# Side-chain requirements of a minibinder against the LexA repressor

A protein surface built from prolines, threonines and a glycine offers a partner few large side chains to grip. Such a surface, together with a histidine, a leucine and several charged neighbours, formed the site studied here on the repressor LexA from Gammaproteobacteria. Variants of a 93-residue helical minibinder were each compared with the best design so far, termed the working design. All structures, and all judgements of whether binding rose, fell or held, were computed rather than measured.

Target sequence: MAKKRTGVKKTEPAYTPKQGQYLAFIHHYQKLHGVAPAQADIQKYFKVTPPTVHGMLLKLEEKRYIRRQPGVARSIEILLPEKDIPDLK

Starting binder: RIRYRKFSKEEKIRIVERALREIKRILEEEYERWERNGKDERSRRILEEGLEHYEDIREMFERHKGEVDTDKLAEAASLLAVLLEWLRREFGQ

A model of the two together, with the target as the first chain:
């Protein structure tokens, strides 16, 4: 199988700027607090509502940028390497 | 022992349609209440956003409900569940 020396994934991920900011916040929050953010923490930061946050999380999950356990608070895990996560803001 | 590895497409459609009807009912009732009760800005924003989410999900459902793959039906159901819970909480229903 291909090895890391092929430089296979230099152009990934192809997230939108908004998706990138959600990923950045989740990453920063986890580094700062030692736990994943709850949906309410994301709502407060971006000043958006529960359906808006839920829609974004489903999209990030579909793209495999995160995984999470439905119904389990603070279960979001970023699947991207740290170098692929943009700066917050 | 029944295995629900697949819900029927019709069952998924019925779930989504029921949720759409309930959300529509709430939005209509609360819009009338808002008009009678002084047109407060907080309720206006919730109604505006709620209607926008309702229409987006309804359009996605209508576009995809004829497809063999029912992943979009499951997505619509999940989005509607969160929207319904939010509206009920905001309006005390």

The site comprised helical target residues P50, P51, T52, H54, G55, L58, E61 and E62, and loop residues T49, R68, P70 and G71. The starting binder faced it with helices 2 and 3. All substitutions refer to the binder.

## Round 1: E49G/K72Y/V82L

In helix 2, E49 hydrogen-bonded to target T49 and T52. In helix 3, K72 grazed target E62, and V82 rested against target P50, P51 and H54. Predicted binding after these substitutions was far worse than that of the starting design, which was retained. No reliable pose emerged. Lost hydrogen bonds or crowding by leucine may have contributed, but the effects were inseparable.

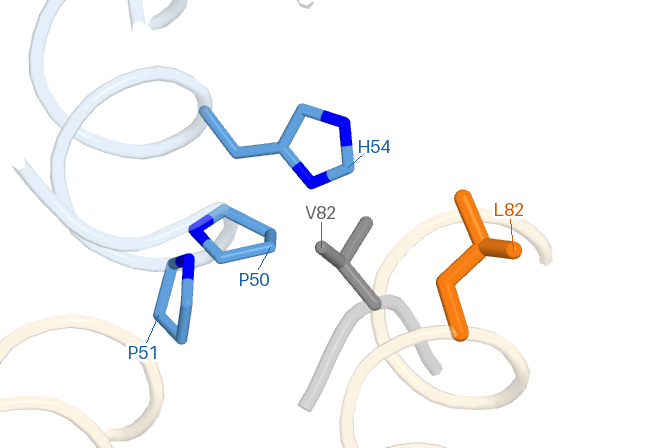
V82L beside target P50, P51 and H54, with the old side chain gray, the new one orange and target residues blue. Only one of the repeated predictions is pictured each time, with dashes for its possible hydrogen bonds; the description keeps to bonds found in a majority of the models.

## Round 2: V82L/L83A/R89Q

Within helix 3, V82 and L83 both touched target P51, while R89 had no stable contact. The prediction was a large reduction in binding, and the variant was dropped. It could not be placed with confidence, possibly because reshaping two adjacent hydrophobic residues spoiled the fit around the proline.

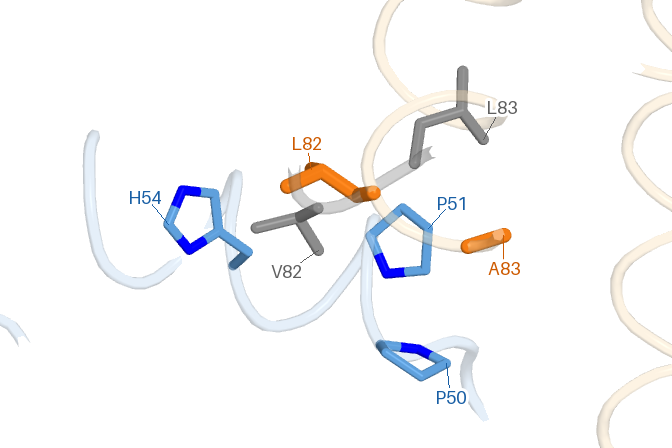
V82L and L83A with target P50, P51 and H54.

## Round 3: S78R

S78, in helix 3, formed a hydrogen bond with target H54. The S78R variant was expected to bind far less tightly, so serine stayed. No dependable complex was obtained. Arginine probably could not reproduce the short reach of the hydroxyl within the available space.

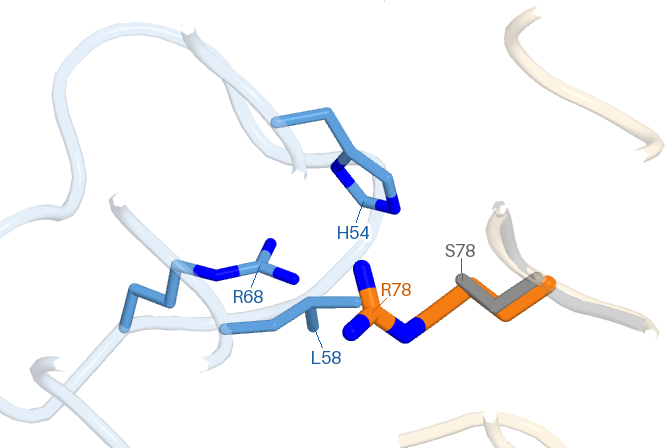
S78R laid onto the earlier design's pose, with target H54, L58 and R68.

## Round 4: R1S/R3D

Neither arginine in the binder's N-terminal loop touched the target consistently. With R1S/R3D in place, predicted binding rose sharply, and this became the working design. S1 hydrogen-bonded to the backbone of target G71, while D3 made no steady contact. Either that bond or reduced positive charge near target R68 could have helped.

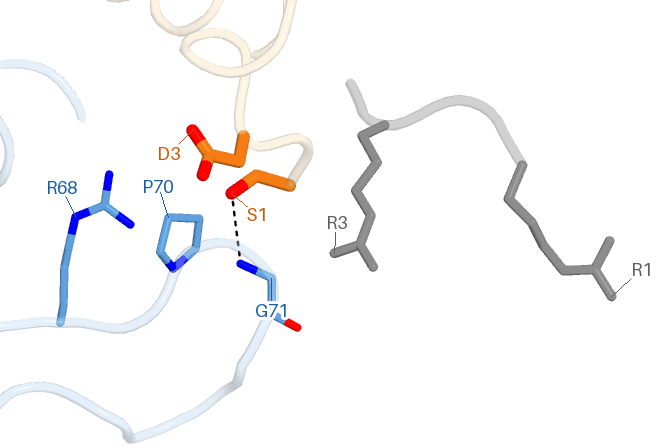
R1S and R3D with target R68, P70 and G71, the old binder laid onto the new pose.

## Round 5: V82I

V82 sat against target P50, P51 and H54. Modelled binding after V82I was far worse than that of the working design, and valine was kept. Isoleucine touched the same residues, while binder E75 gained contact with target L58 and no longer lay near target E62. These contacts did not explain the loss, although the extra methyl group may have strained a close fit.

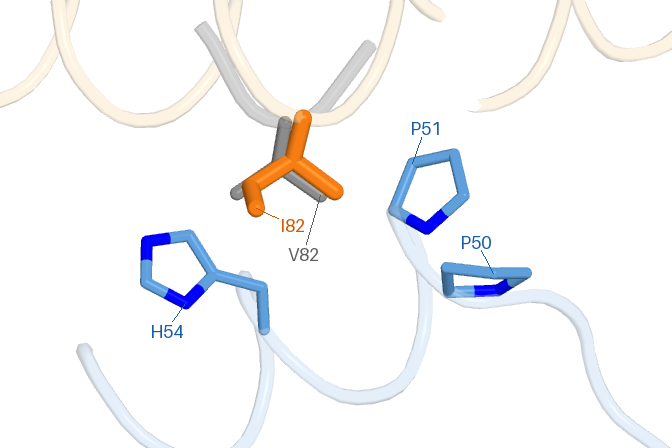
V82I with target P50, P51 and H54.

## Round 6: A19L/H53T/S78F

A19, in helix 1, had no regular target partner. H53, in helix 2, lay against target P51 and T52 and hydrogen-bonded to the latter, while S78 bonded to target H54. The combination was predicted to reduce binding greatly and was discarded. Its pose was uncertain, plausibly because polar contacts on both helices were disturbed.

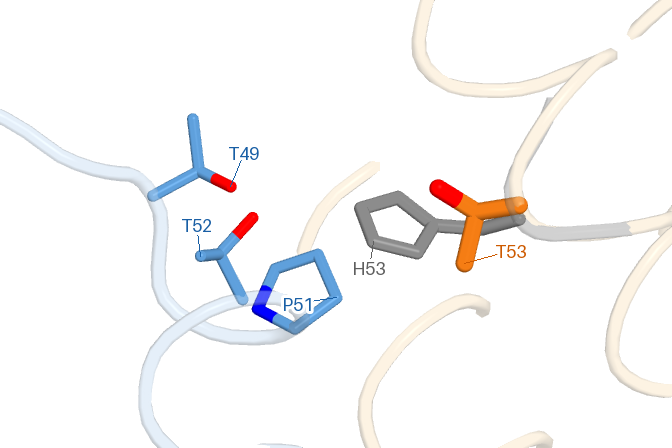
H53T laid onto the earlier design's pose, with target T49, P51 and T52.

## Round 7: S1Y/V82A

S1 bonded to the backbone of target G71, and V82 covered target P50, P51 and H54. The variant was expected to bind much less tightly and was not retained. No convincing pose was found. Alanine may have underfilled the space left by valine, although tyrosine could also have disrupted the terminal contact.

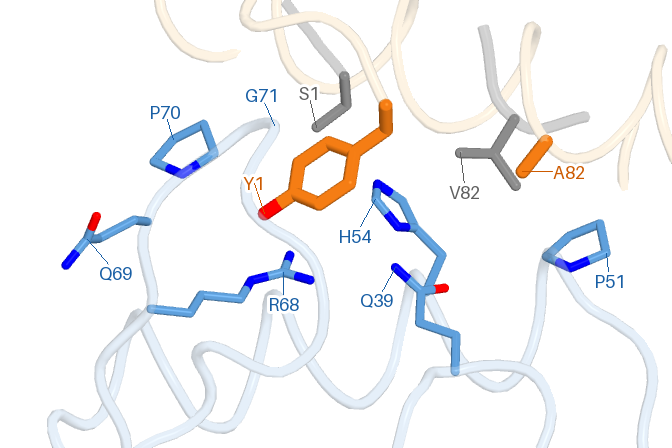
S1Y and V82A with target Q39, P51, H54, R68, Q69, P70 and G71.

## Round 8: H53F/L83F

Binder H53 and L83 both met target P51, with H53 also bonding to target T52. With both phenylalanines in place, computed binding fell steeply, and neither was kept. The complex was poorly defined. Phenylalanine lacks histidine's hydrogen-bonding atoms, and the added bulk may have crowded the proline.

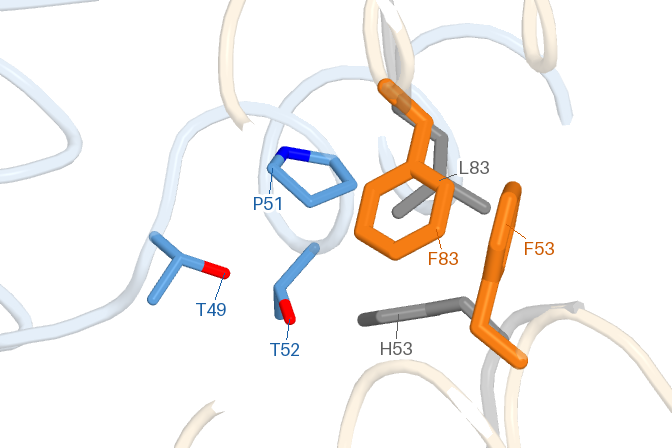
H53F and L83F laid onto the earlier design's pose, with target T49, P51 and T52.

## Round 9: H53Q

Here H53, the partner of target P51 and T52, was changed alone. Predicted binding after H53Q was far worse, so histidine remained. No trustworthy pose resulted. Because glutamine can also form hydrogen bonds, the result suggested that polarity alone could not replace the flat imidazole ring.

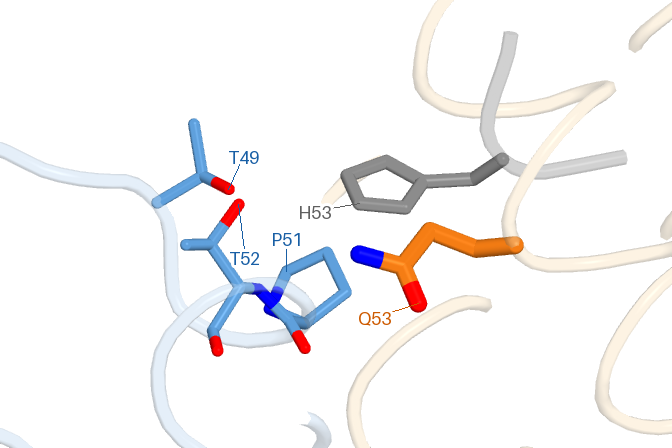
H53Q with target T49, P51 and T52.

## Round 10: L80A

L80 lay in helix 3 without a persistent target contact. The prediction was that L80A enhanced binding, and it entered the working design. Alanine made no steady contact either, but binder D3 now touched target P70, and binder S78 packed against target H54. The benefit was presumably indirect, perhaps arising from a change in how the helices settled.

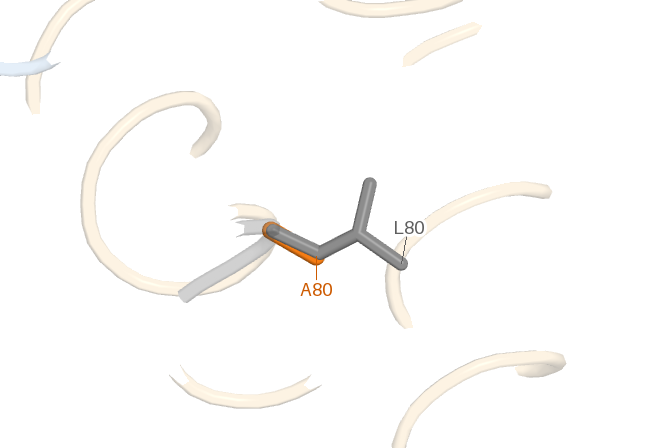
L80A, with no target residue close enough to be drawn.

## Round 11: H53N

H53 still rested on target P51 and bonded to target T52. The H53N variant was expected to bind far less tightly and was set aside. Its placement was unreliable. Asparagine can mimic one ring nitrogen of histidine, but probably lacked the reach and surface to serve both partners.

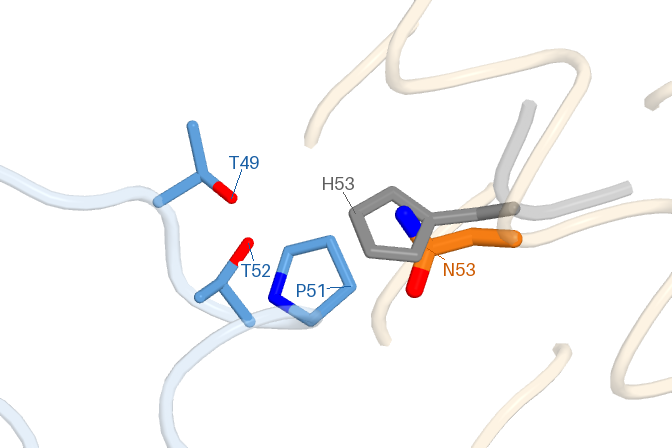
H53N with target T49, P51 and T52.

## Round 12: E17R/R89E

Neither E17 in helix 1 nor R89 in helix 3 engaged the target steadily. With both charges reversed, predicted binding stayed about level, and the working design was unchanged. The new residues also lacked stable contacts, which probably accounted for the tolerance.

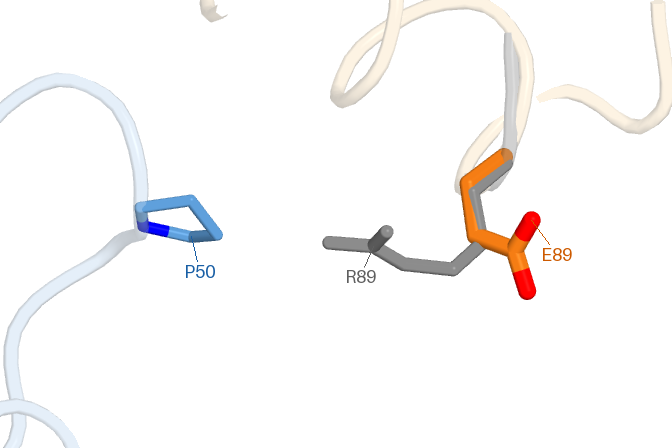
R89E with target P50.

## Round 13: I2K/E75D/R89S

I2, in the terminal loop, brushed target P70. E75, in helix 3, touched target L58 near the like charge of target E62, and R89 had no steady partner. Predicted binding after these substitutions was better, and all three were carried forward. K2 still brushed the proline, S89 remained unengaged, and the binder's S1 side chain lost its bond to target G71. D75 kept the leucine contact without approaching target E62, so relief of repulsion was a plausible, though unisolated, cause.

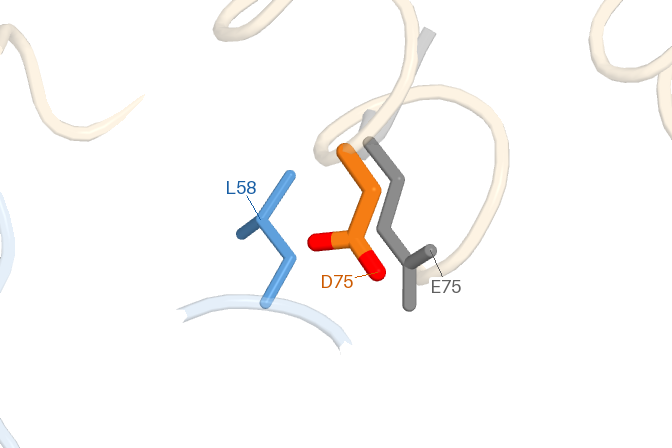
E75D with target L58.

## Round 14: S78E/V82F

S78 bonded to and rested against target H54, while V82 met target P50, P51 and H54. The pair was predicted to reduce binding severely and was rejected. E78 kept the hydrogen bond, touched target L58 and formed a salt bridge with target R68, and F82 retained valine's partners. However, binder D3 lost target P70, and binder D75 left target L58 and neared target E62. The larger side chains may have displaced the binder.

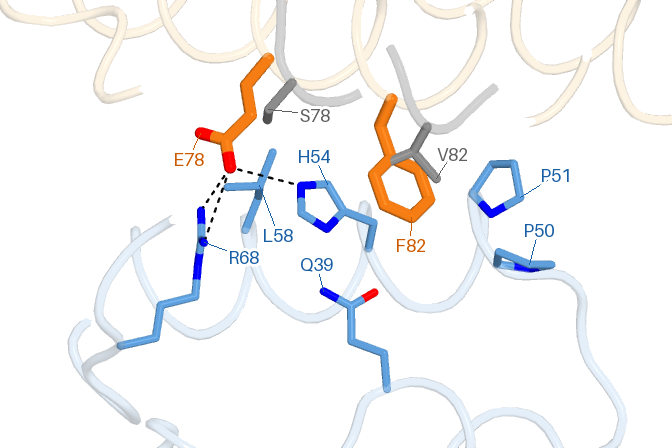
V82F and S78E with target Q39, P50, P51, H54, L58 and R68.

## Round 15: K72R

In the working design, K72 formed a salt bridge with target E62. The K72R variant was expected to bind about equally well, and lysine was retained. Arginine lay against that glutamate without the bridge, while binder L79 gained contact with target G55. These changes may have offset each other.

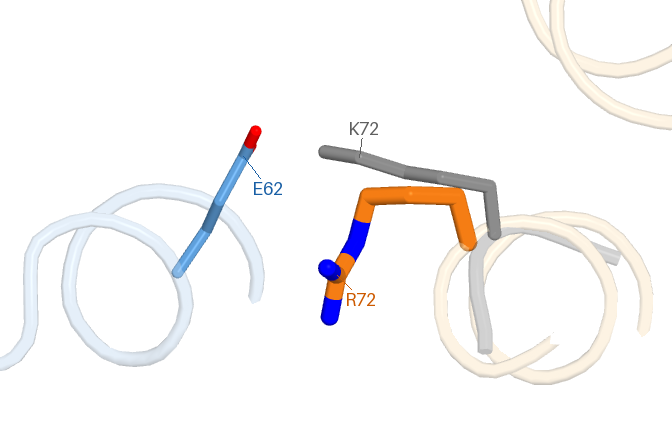
K72R with target E62.

## Round 16: S1E/H53M/K72H

S1 shared a main-chain hydrogen bond with target G71, H53 engaged target P51 and T52, and K72 paired with target E62. With these substitutions in place, modelled binding fell, and none was adopted. The pose changed: E1 touched target A73 and formed a salt bridge with target R74, M53 met target P51 and H54, and H72 met target P70. This arrangement apparently did not compensate for the original polar contacts.

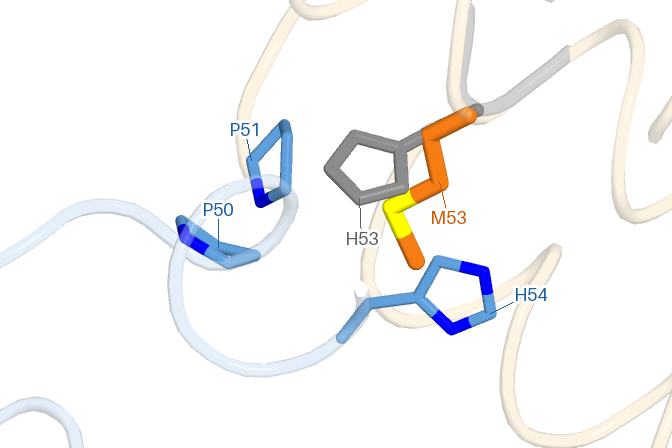
H53M with target P50, P51 and H54, the old binder laid onto the new pose.

## Round 17: K2V/R58E/T70S

K2 only skimmed target P70, and binder R58 (helix 2) and T70 (a loop) had no lasting contacts. Predicted binding after the substitutions was on par with that of the working design, which was kept. All three positions remained peripheral, the likely reason for their indifference. Binder S1 now bonded to target G71 through its side chain instead of its backbone.

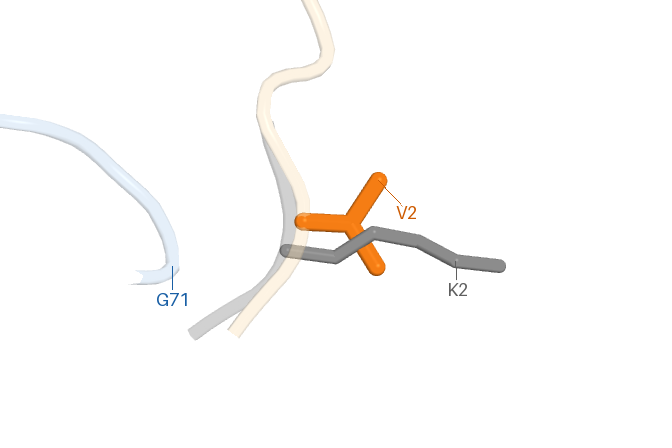
K2V with target G71.

## Round 18: K2Y/L79I

K2 lay at the margin of target P70, and L79, in helix 3, spanned target H54 and L58. The prediction was reduced binding, so the working design stood. Tyrosine stayed marginal, whereas isoleucine kept only the leucine contact. Loss of packing on the histidine was a likely cause, although L79I was not examined alone.

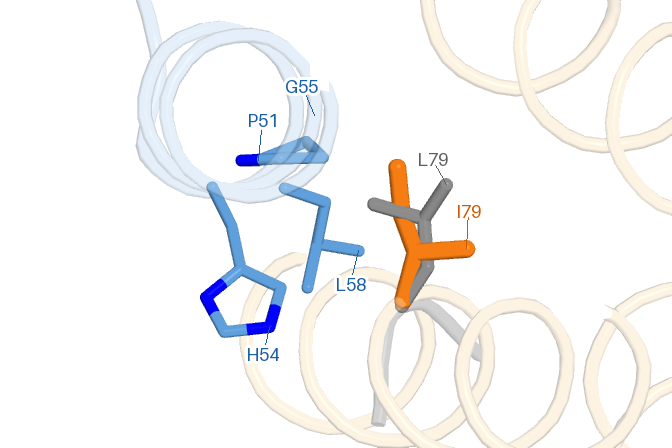
L79I with target P51, H54, G55 and L58.

## Round 19: S78R

In this background, S78 both hydrogen-bonded to and packed against target H54. The S78R variant was expected to bind far less tightly and was not adopted. Arginine touched target L58 and formed a salt bridge with target E61, but lost the histidine and approached the positive target R68. Those costs probably outweighed the new ion pair.

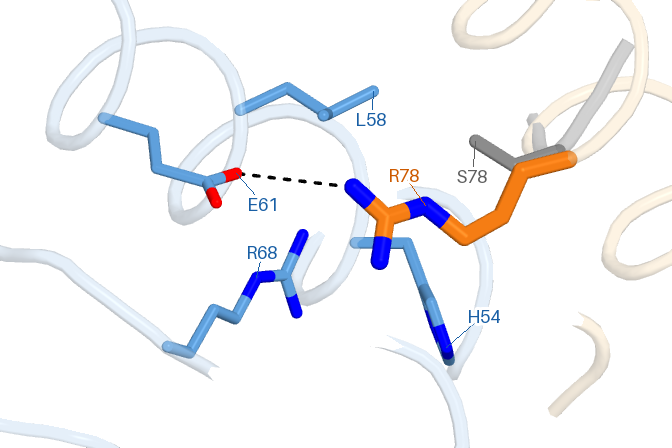
S78R with target H54, L58, E61 and R68.

## The resulting design and its interface

The best design, reached in round 13, carried R1S/I2K/R3D/E75D/L80A/R89S. Its predicted binding was far better than that of the start, and its interface was modelled with confidence.

Final binder: SKDYRKFSKEEKIRIVERALREIKRILEEEYERWERNGKDERSRRILEEGLEHYEDIREMFERHKGEVDTDKLADAASLAAVLLEWLRSEFGQ

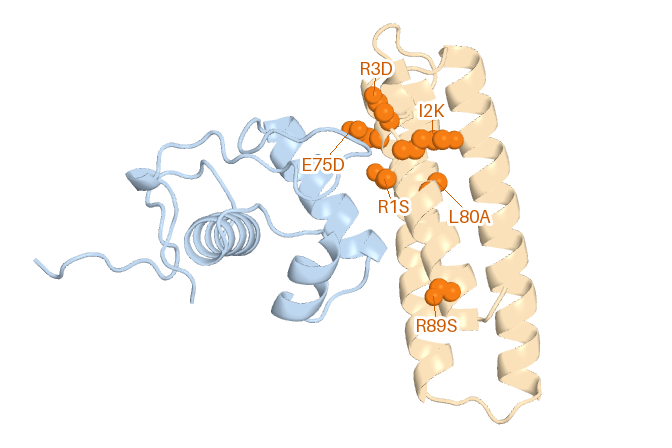
The whole final complex, with the target pale blue, the binder pale orange and side chains differing from the start as orange spheres.

The predictions favored a closely fitted centre: binder H53 against target P51 and T52, a small hydroxyl at binder position 78 for target H54, and valine at position 82 against target P50, P51 and H54. Single substitutions supported each choice. Binder L79 and L83 added hydrophobic packing, and binder E49 bonded to the target threonines, although these were changed only in combinations. Binder W86 covered target T49, P50 and P51 but was never varied.

At the periphery, the favored designs had S1 and D3 rather than arginines beside target P70 and G71, alanine at binder position 80, a short aspartate at 75, and lysine or arginine at 72 facing target E62. The predictions argued against replacing binder H53, enlarging S78 or resizing V82, even where the substitution looked conservative or supplied a new salt bridge.